The target is a DUF1330 domain-containing protein from Candidatus Pelagibacteraceae.

Target sequence: MKGYWIATYSEIKDPERMKKYADKAKEAVLKHSGKILARSANNIALEGREMVRIALAEFPDVETAKKCYDSEEYVEARTYLKDNVIREHMIFEGME

Starting nanobody, numbered sequentially along the chain: EVQLVESGGGLVQAGGSLRLSCVASGIDTSDHLMAWYRQPPGNERDWVATIGSFQTNYADSVKGRFTVSRDNAKNTLYLQMNSLEPEDTATYYCWDEEYSIWGQGTLVTVSS

Predicted complex (target, then binder):
């Protein structure tokens, strides 16, 4: 079963700091056998809250996604988000 | 060629107003996350304001005084600056997230 990781951002302050996070987060994801499926500020809110940005990644399984989240590489990447964003970030199991 | 060009800077008295423009060419910026930054003389570049499809956001130091907006038909980003203070003196830059490009900057000087 694939592991999916989604981040939805309701607020981004300094987007240059956000870009630094995004670049380092991509490196962490790739190192842990993941791939970025989508990263977009261009989305359509059909119901509920509007999001400034949505990111979606796929991993071989949920455990691998969690290991990426807990890794030194990703923890370092997350430092660029401090006091700069409001987001929801979660991992879920796919159907394949 | 892809370019961002800022304009509208100048000398203004404290309490005054200016409107900055950032014209994009070679790209359509309509749905981009874009921002204004400023670099005070002798200091690092600071974030000022952000505009995206669904939000605007401001640094605490400019909230209530500055307004970011855009005109997608003209491919232009604006910064309306009201109630200017001497500490707003800086070179102002626009930035496009999608292409990671900066404009050349426009100087704003606020005298007391």
């Amino acid at each position: 079963m694939k592991g999916y990781w989604i981040a939805t951002y309701s607020e981004i302050k300094d987007p240059e700091r956000m870009k630094k996070y995004a670049d380092k987060a991509k490196e962490a994801v790739l190192k842990h056998s993941g791939k970025i499926l989508a990263r977009s500020a261009n989305n359509i809110a059909l119901e509920g809250r509007e999001m400034v940005r949505i990111a979606l990644a796929e991993f071989p399984d949920v455990e691998t996604a969690k290991k990426c989240y807990d890794s030194e590489e990703y923890v370092e990447a997350r430092t660029y988000l401090k006091d700069n964003v409001i987001r929801e970030h979660m991992i879920f199991e796919g159907m394949e | 060629e892809v370019q961002l060009v800022e304009s509208g800077g100048g000398l203004v008295q404290a309490g005054g107003s200016l409107r900055l423009s950032c014209v994009a060419s070679g790209i359509d910026t309509s749905d981009h996350l874009m921002a204004w930054y400023r670099q005070p003389p002798g200091n690092e570049r600071d974030w000022v304001a952000t505009i995206g499809s669904f939000q605007t956001n401001y640094a605490d130091s400019v909230k209530g005084r500055f307004t970011v907006s855009r005109d997608n038909a003209k491919n232009t980003l604006y910064l309306q600056m009201n109630s200017l203070e001497p500490e707003d003196t800086a070179t102002y830059y626009c930035w496009d997230e999608e292409y990671s490009i900066w404009g050349q900057g426009t100087l704003v000087t606020v005298s007391s």

Every structure and every effect on binding described here is a computed prediction, not a measurement.

Problem: My colleague thinks the S53T/F54L mutant is predicted to bind more poorly than the reference, the best design so far, which for now is the starting nanobody. Is that so?

Solution: Yes, far more poorly, and the reference stays. In the binder's CDR2, Ser53 has no steady target contact, while Phe54 rests against the target's Glu50. The mutant yields no reliable pose, so contacts cannot explain the loss or assign it to either substitution.

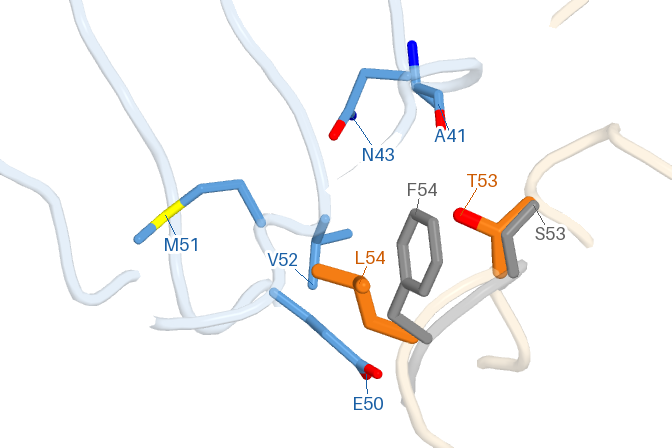
S53T and F54L laid onto the reference pose near target Glu50, Met51 and Val52, with old side chains gray, new ones orange and target residues blue. In every panel, a dashed line is a polar contact in that particular model; the text follows the consensus of the predictions, so the two can differ.

Problem: Would the D31N/N57D mutant be expected to outcompete the reference for the target?

Solution: Plausibly not; they look evenly matched, and neither substitution is kept. Binder position 31, in CDR1, makes no lasting contact either way. In CDR2, Asn57 lies against the target's Glu11 and Lys13. Asp57 still touches Lys13 but brings a negative charge near Glu11, so attraction and repulsion may cancel.

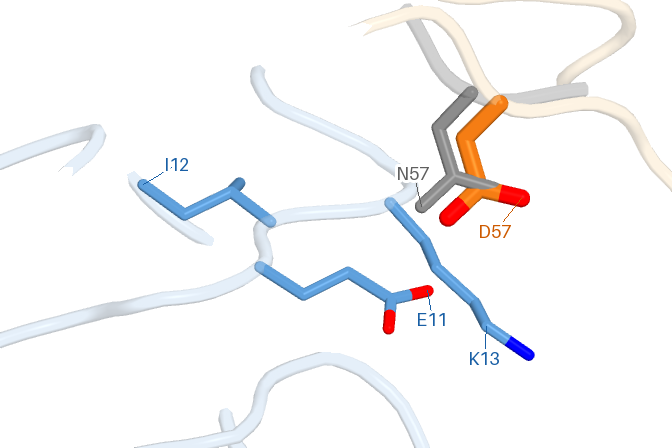
N57D beside target Glu11, Ile12 and Lys13.

Problem: True or false: G52A with E97D weakens predicted binding.

Solution: False, it strengthens it, and this mutant becomes the reference. Binder position 52, in CDR2, has no steady contact as glycine or alanine. In CDR3, Asp97 keeps the salt bridge that Glu97 makes with the target's Arg53 and adds contact with its Pro15. The shorter acid may hold that charge pair more snugly, though neither substitution is tested alone.

Elsewhere, binder Phe54 gains target Met51, and binder Gln55 moves its backbone hydrogen bond from target Ile12 to Ser10. Binder Thr50 and Trp95 lose their packing on target Pro15 and Glu16, respectively.

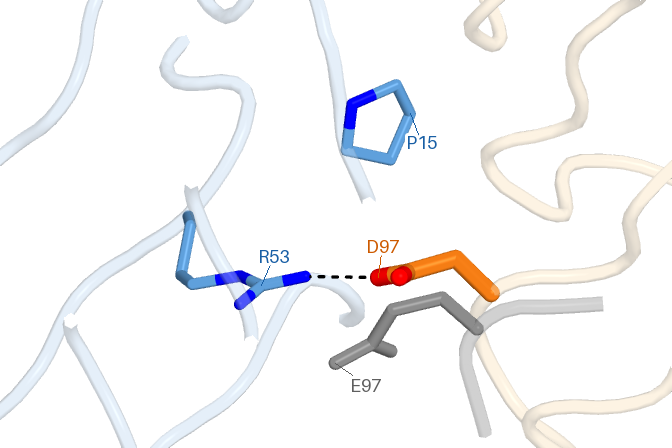
E97D with target Pro15 and Arg53.

Problem: A colleague expects L33I to lower predicted binding relative to the new reference. What is your opinion?

Solution: No, modelled binding is stronger, and L33I joins G52A and E97D in the reference. Leu33, in the binder's CDR1, touches the target's Ile12 and Pro15, whereas Ile33 touches Pro15, Ala41 and Val52. The two side chains are the same size, so branching nearer the backbone probably suits the shape of this hydrophobic patch. Binder Thr50 and Trp95 also recover their lost packing, and binder Asn57 gains a hydrogen bond to the backbone of target Ile12.

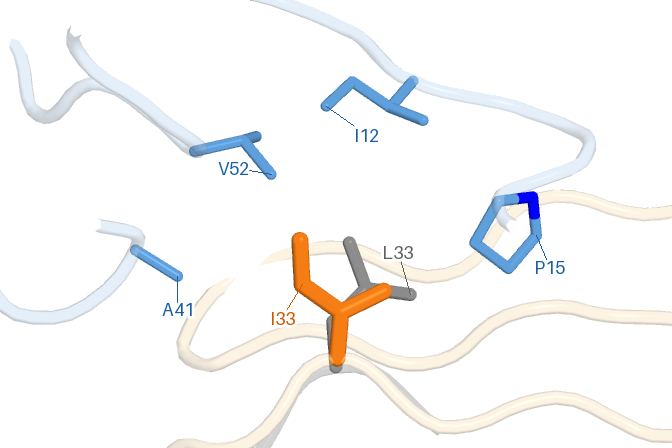
L33I among target Ile12, Pro15, Ala41 and Val52.

Problem: Would the F54S mutant be predicted to win the target from the reference?

Solution: Plausibly not; the two are level, and Phe54 stays. That binder ring covers the target's Glu50, Met51 and Val52. Serine instead forms a hydrogen bond to Glu50, while binder Ala52 settles against target Val52. These gains may offset the lost packing.

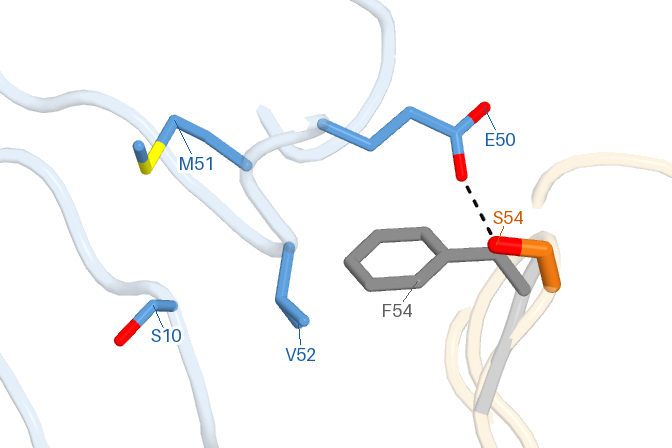
F54S near target Glu50, Met51 and Val52.

Problem: True or false: I33W with Q55W makes the nanobody a weaker predicted binder.

Solution: True, and both are dropped. Binder Trp33 keeps the target's Ala41 but trades Pro15 and Val52 for Ile12 and Arg53. In the reference, binder Gln55 forms hydrogen bonds to the backbone of target Ser10 and Ile12, whereas Trp55 only leans on Val52. Binder Trp47 also loses its bond to the backbone of target Lys13. The two large rings seem to disrupt the polar fit, but their effects cannot be separated.

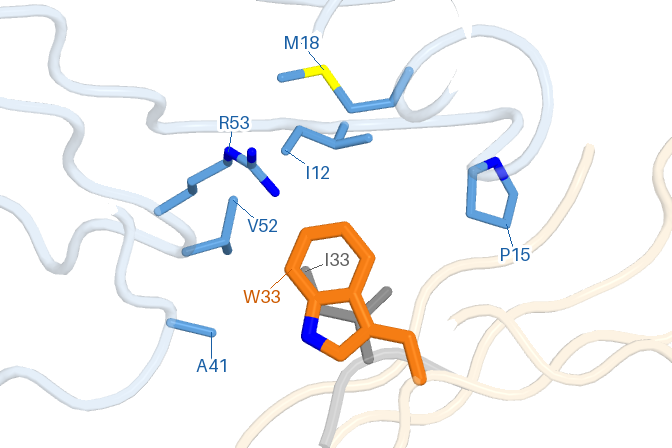
I33W with target Ile12, Pro15, Ala41, Val52 and Arg53.

Problem: Is my colleague right that the H32D mutant binds more poorly in the prediction?

Solution: No, computed binding is comparable, and the reference is unchanged. Neither histidine nor aspartate at this CDR1 position stays in touch with the target, which probably explains why the added charge matters so little.

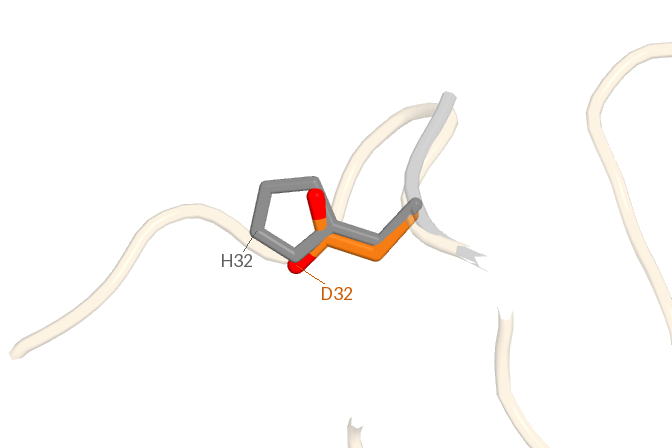
H32D, with no target residue close enough to be drawn.

Problem: Would S100A be expected to give the binder an edge over the reference?

Solution: Plausibly not; they look evenly matched, so Ser100 remains. This CDR3 residue sits against the target's Lys19, and alanine does the same. The hydroxyl appears dispensable.

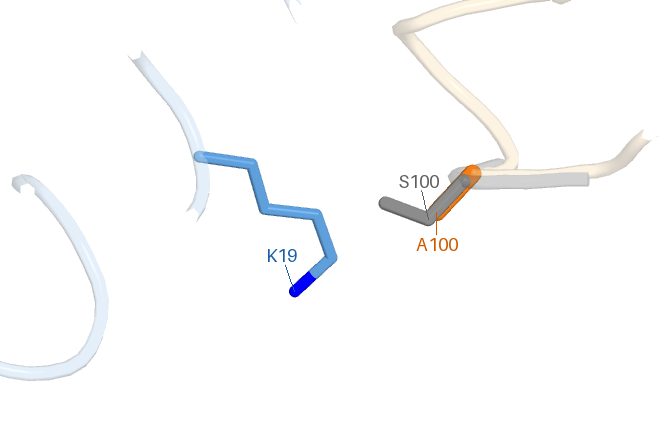
S100A next to target Lys19.

Problem: True or false: A52S with Q55D reduces predicted binding.

Solution: True, and the mutant is set aside. Binder residue 52 only grazes the target's Val52 as either alanine or serine. Asp55 merely brushes target Ser10, losing both backbone hydrogen bonds made by Gln55. Aspartate is shorter and has no amide to donate a hydrogen bond, making it the likelier cause, although it is not tested alone.

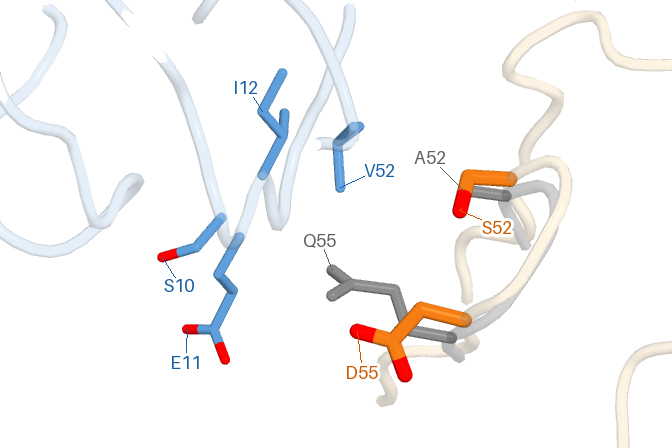
Q55D and A52S near target Ser10, Ile12 and Val52.

Problem: My colleague suspects that F54P is modelled as a poorer binder than the reference. Do you agree?

Solution: No, predicted binding is similar, and the substitution is not adopted. Proline gives up the binder ring's packing on target Glu50, Met51 and Val52, keeping only a faint touch on Glu50. As with F54S, binder Ala52 closes on target Val52. The ring's contacts seem easy to replace.

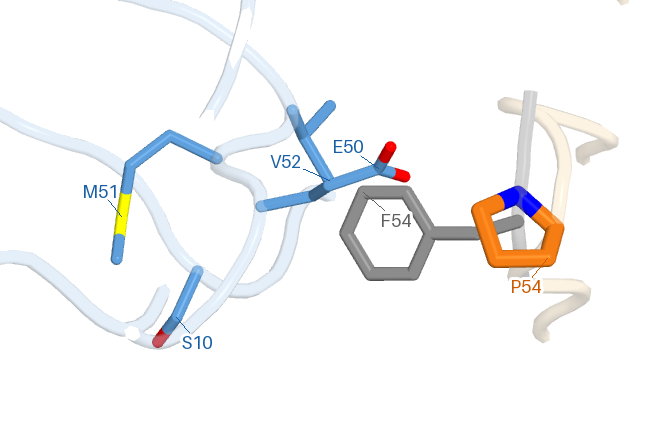
F54P near target Glu50, Met51 and Val52.

Problem: Would the F54S/Q55K mutant outcompete the reference in the prediction?

Solution: Plausibly not; they are about equal, and the reference holds. Binder Ser54 again forms a hydrogen bond to the target's Glu50, now joined by binder Ser53. Lys55 keeps the backbone bond to target Ser10 and swaps the one to Ile12 for one to Glu50. Binder Ile33 loses target Val52, and binder Asn57 loses its bond to target Ile12. Since F54S alone is neutral, lysine seems a fair stand-in for glutamine here, perhaps because it too is a long, flexible hydrogen-bond donor.

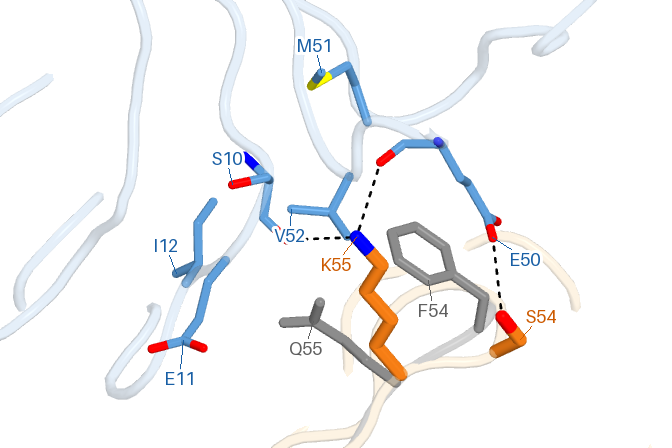
Q55K and F54S with target Ser10, Ile12 and Glu50.

Problem: True or false: T50I with D97N weakens computed binding.

Solution: True, and by a wide margin, so neither is kept. In the reference, CDR2 residue Thr50 bonds to the backbone of the target's Lys13, binder Asp97 pairs with target Arg53, and both touch target Pro15. Isoleucine lacks the hydroxyl and asparagine lacks the charge. Either loss could matter, but no dependable pose emerges to tell them apart.

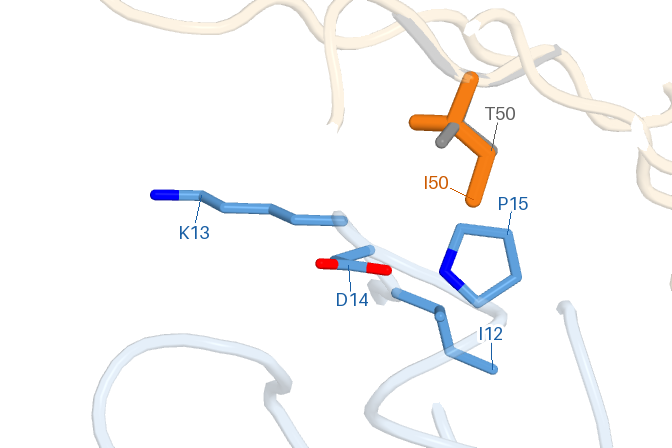
T50I laid onto the reference pose near target Lys13 and Pro15.

Problem: A colleague believes the Q55H/D97P mutant has poorer predicted binding than the reference. Is that true?

Solution: Yes, your colleague is right, and the reference stays. Binder His55 rests on the target's Val52 in place of the backbone bonds to Ser10 and Ile12. Binder Pro97 cannot form the salt bridge to target Arg53 and only skims Pro15 and Lys19. Binder Phe54 and Ser100 lose packing too. Both substitutions remove polar links, so either or both may be responsible.

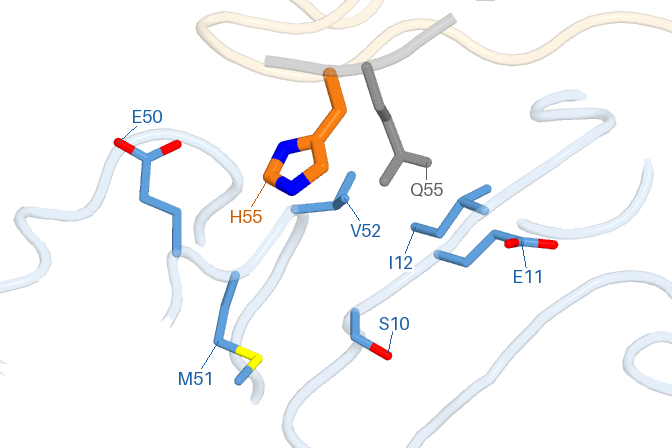
Q55H near target Ser10, Ile12 and Val52.

Problem: Would the W95N mutant be expected to beat the reference to the target?

Solution: No, it would plausibly lose heavily, and Trp95 is retained. This CDR3 ring spans Pro15, Glu16 and Lys19 on a helix of the target. With asparagine, no convincing pose is found. A small polar side chain presumably cannot replace that broad surface, and here a single substitution accounts for the loss.

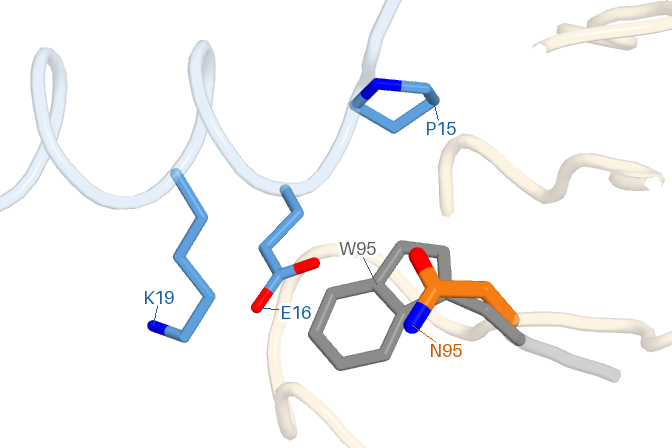
W95N with target Pro15, Glu16 and Lys19.

Problem: True or false: T50D with D97G makes predicted binding weaker.

Solution: True, much weaker, and both are discarded. Aspartate would put a charge where binder Thr50 meets the target's Pro15 and the backbone of Lys13, while glycine removes the binder's acidic partner for target Arg53. The mutant has no trustworthy pose, so these are inferences from the reference, and the two positions again change together.

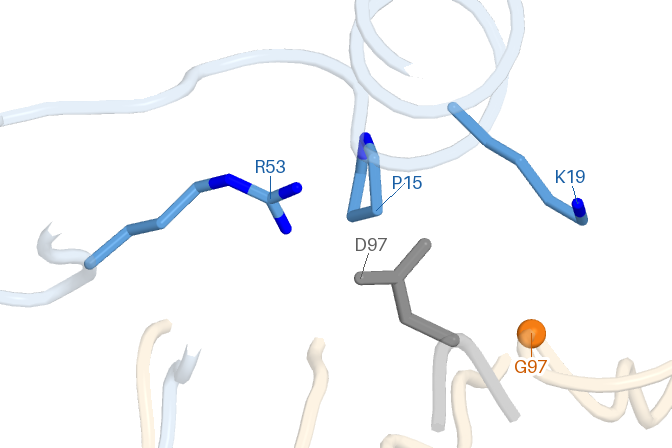
D97G with target Pro15, Lys19 and Arg53.

Problem: My colleague expects the F54R mutant to bind more poorly in the model. Would you say so?

Solution: No, predicted binding is comparable, and Phe54 is kept. Binder Arg54 lies against the target's Glu50 and forms a salt bridge with it, but gives up target Met51 and Val52. Even a matching charge brings no net gain, suggesting that this position contributes little.

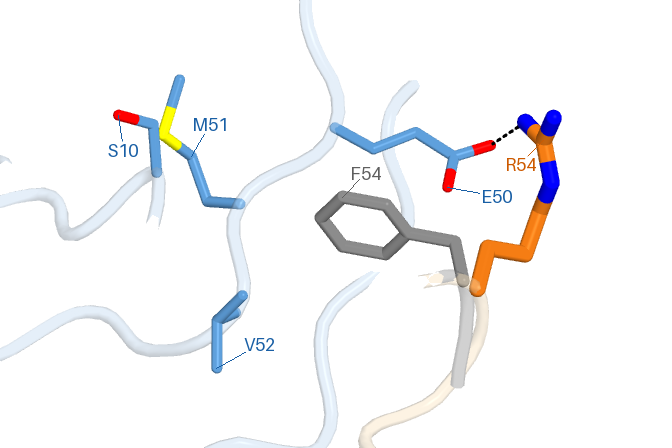
F54R with target Glu50, Met51 and Val52.

Problem: Would the Q55F mutant be predicted to outcompete the reference?

Solution: No, plausibly it would lose, so Gln55 remains. Binder Phe55 touches the target's Val52 but cannot form hydrogen bonds to the backbone of Ser10 and Ile12. Binder Ile33 also loses target Ala41 and Val52, and a new hydrogen bond from binder Asn57 to target Glu11 does not compensate. This lone substitution supports the idea that the target's strand edge needs a polar partner at position 55.

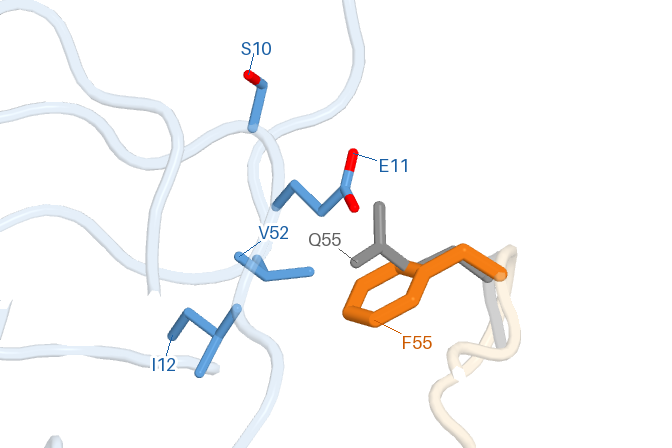
Q55F near target Ser10, Ile12 and Val52.

Problem: True or false: I33V with N57R weakens modelled binding.

Solution: True, greatly, and neither is carried forward. The binder adopts a different pose. Its Val33 keeps only the target's Ala41, losing Pro15 and Val52. Its Arg57 leaves the stretch from target Glu11 to Lys13, touching Val52 and forming a salt bridge with Glu50 instead. Reduced packing or the long new cation could drive the shift; neither is isolated.

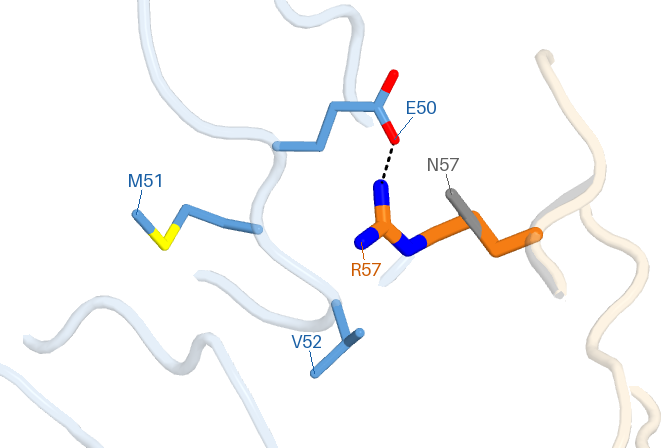
N57R near target Glu50, Met51 and Val52, with the old binder laid onto the new pose.

The best design overall carries L33I, G52A and E97D. It is predicted to bind far better than the starting nanobody, with moderate confidence in the modelled interface.

Final sequence: EVQLVESGGGLVQAGGSLRLSCVASGIDTSDHIMAWYRQPPGNERDWVATIASFQTNYADSVKGRFTVSRDNAKNTLYLQMNSLEPEDTATYYCWDDEYSIWGQGTLVTVSS

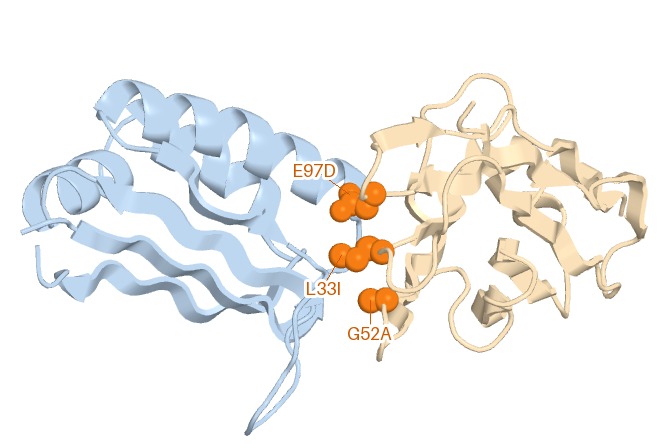
The final complex, with the target pale blue, the binder pale orange and the side chains that differ from the start as orange spheres.

The predictions favor a binder that surrounds the target's Pro15 with well-fitted side chains: isoleucine at binder position 33, which also reaches target Ala41 and Val52, and the broad ring of Trp95 against the helix. Binder Ala35, Tyr37, Trp47 and Trp102 line the target from Lys13 to Glu16, though their importance is untested.

They also favor polar partners for the target's backbone from Ser10 to Lys13: binder Thr50, Asn57 and a long hydrogen-bond donor at 55, such as glutamine. Aspartate at binder position 97 suits target Arg53. The evidence for positions 50, 57 and 97, and for Ala52, comes only from paired substitutions.

Binder positions 31, 32 and 100 tolerate the changes tried, and 54 accepts serine, proline or arginine without gain. The predictions argue against rings or aspartate at 55, a small polar residue at 95, and giving up Thr50 and Asp97 together. They also disfavor the pairs S53T/F54L, I33W/Q55W and I33V/N57R.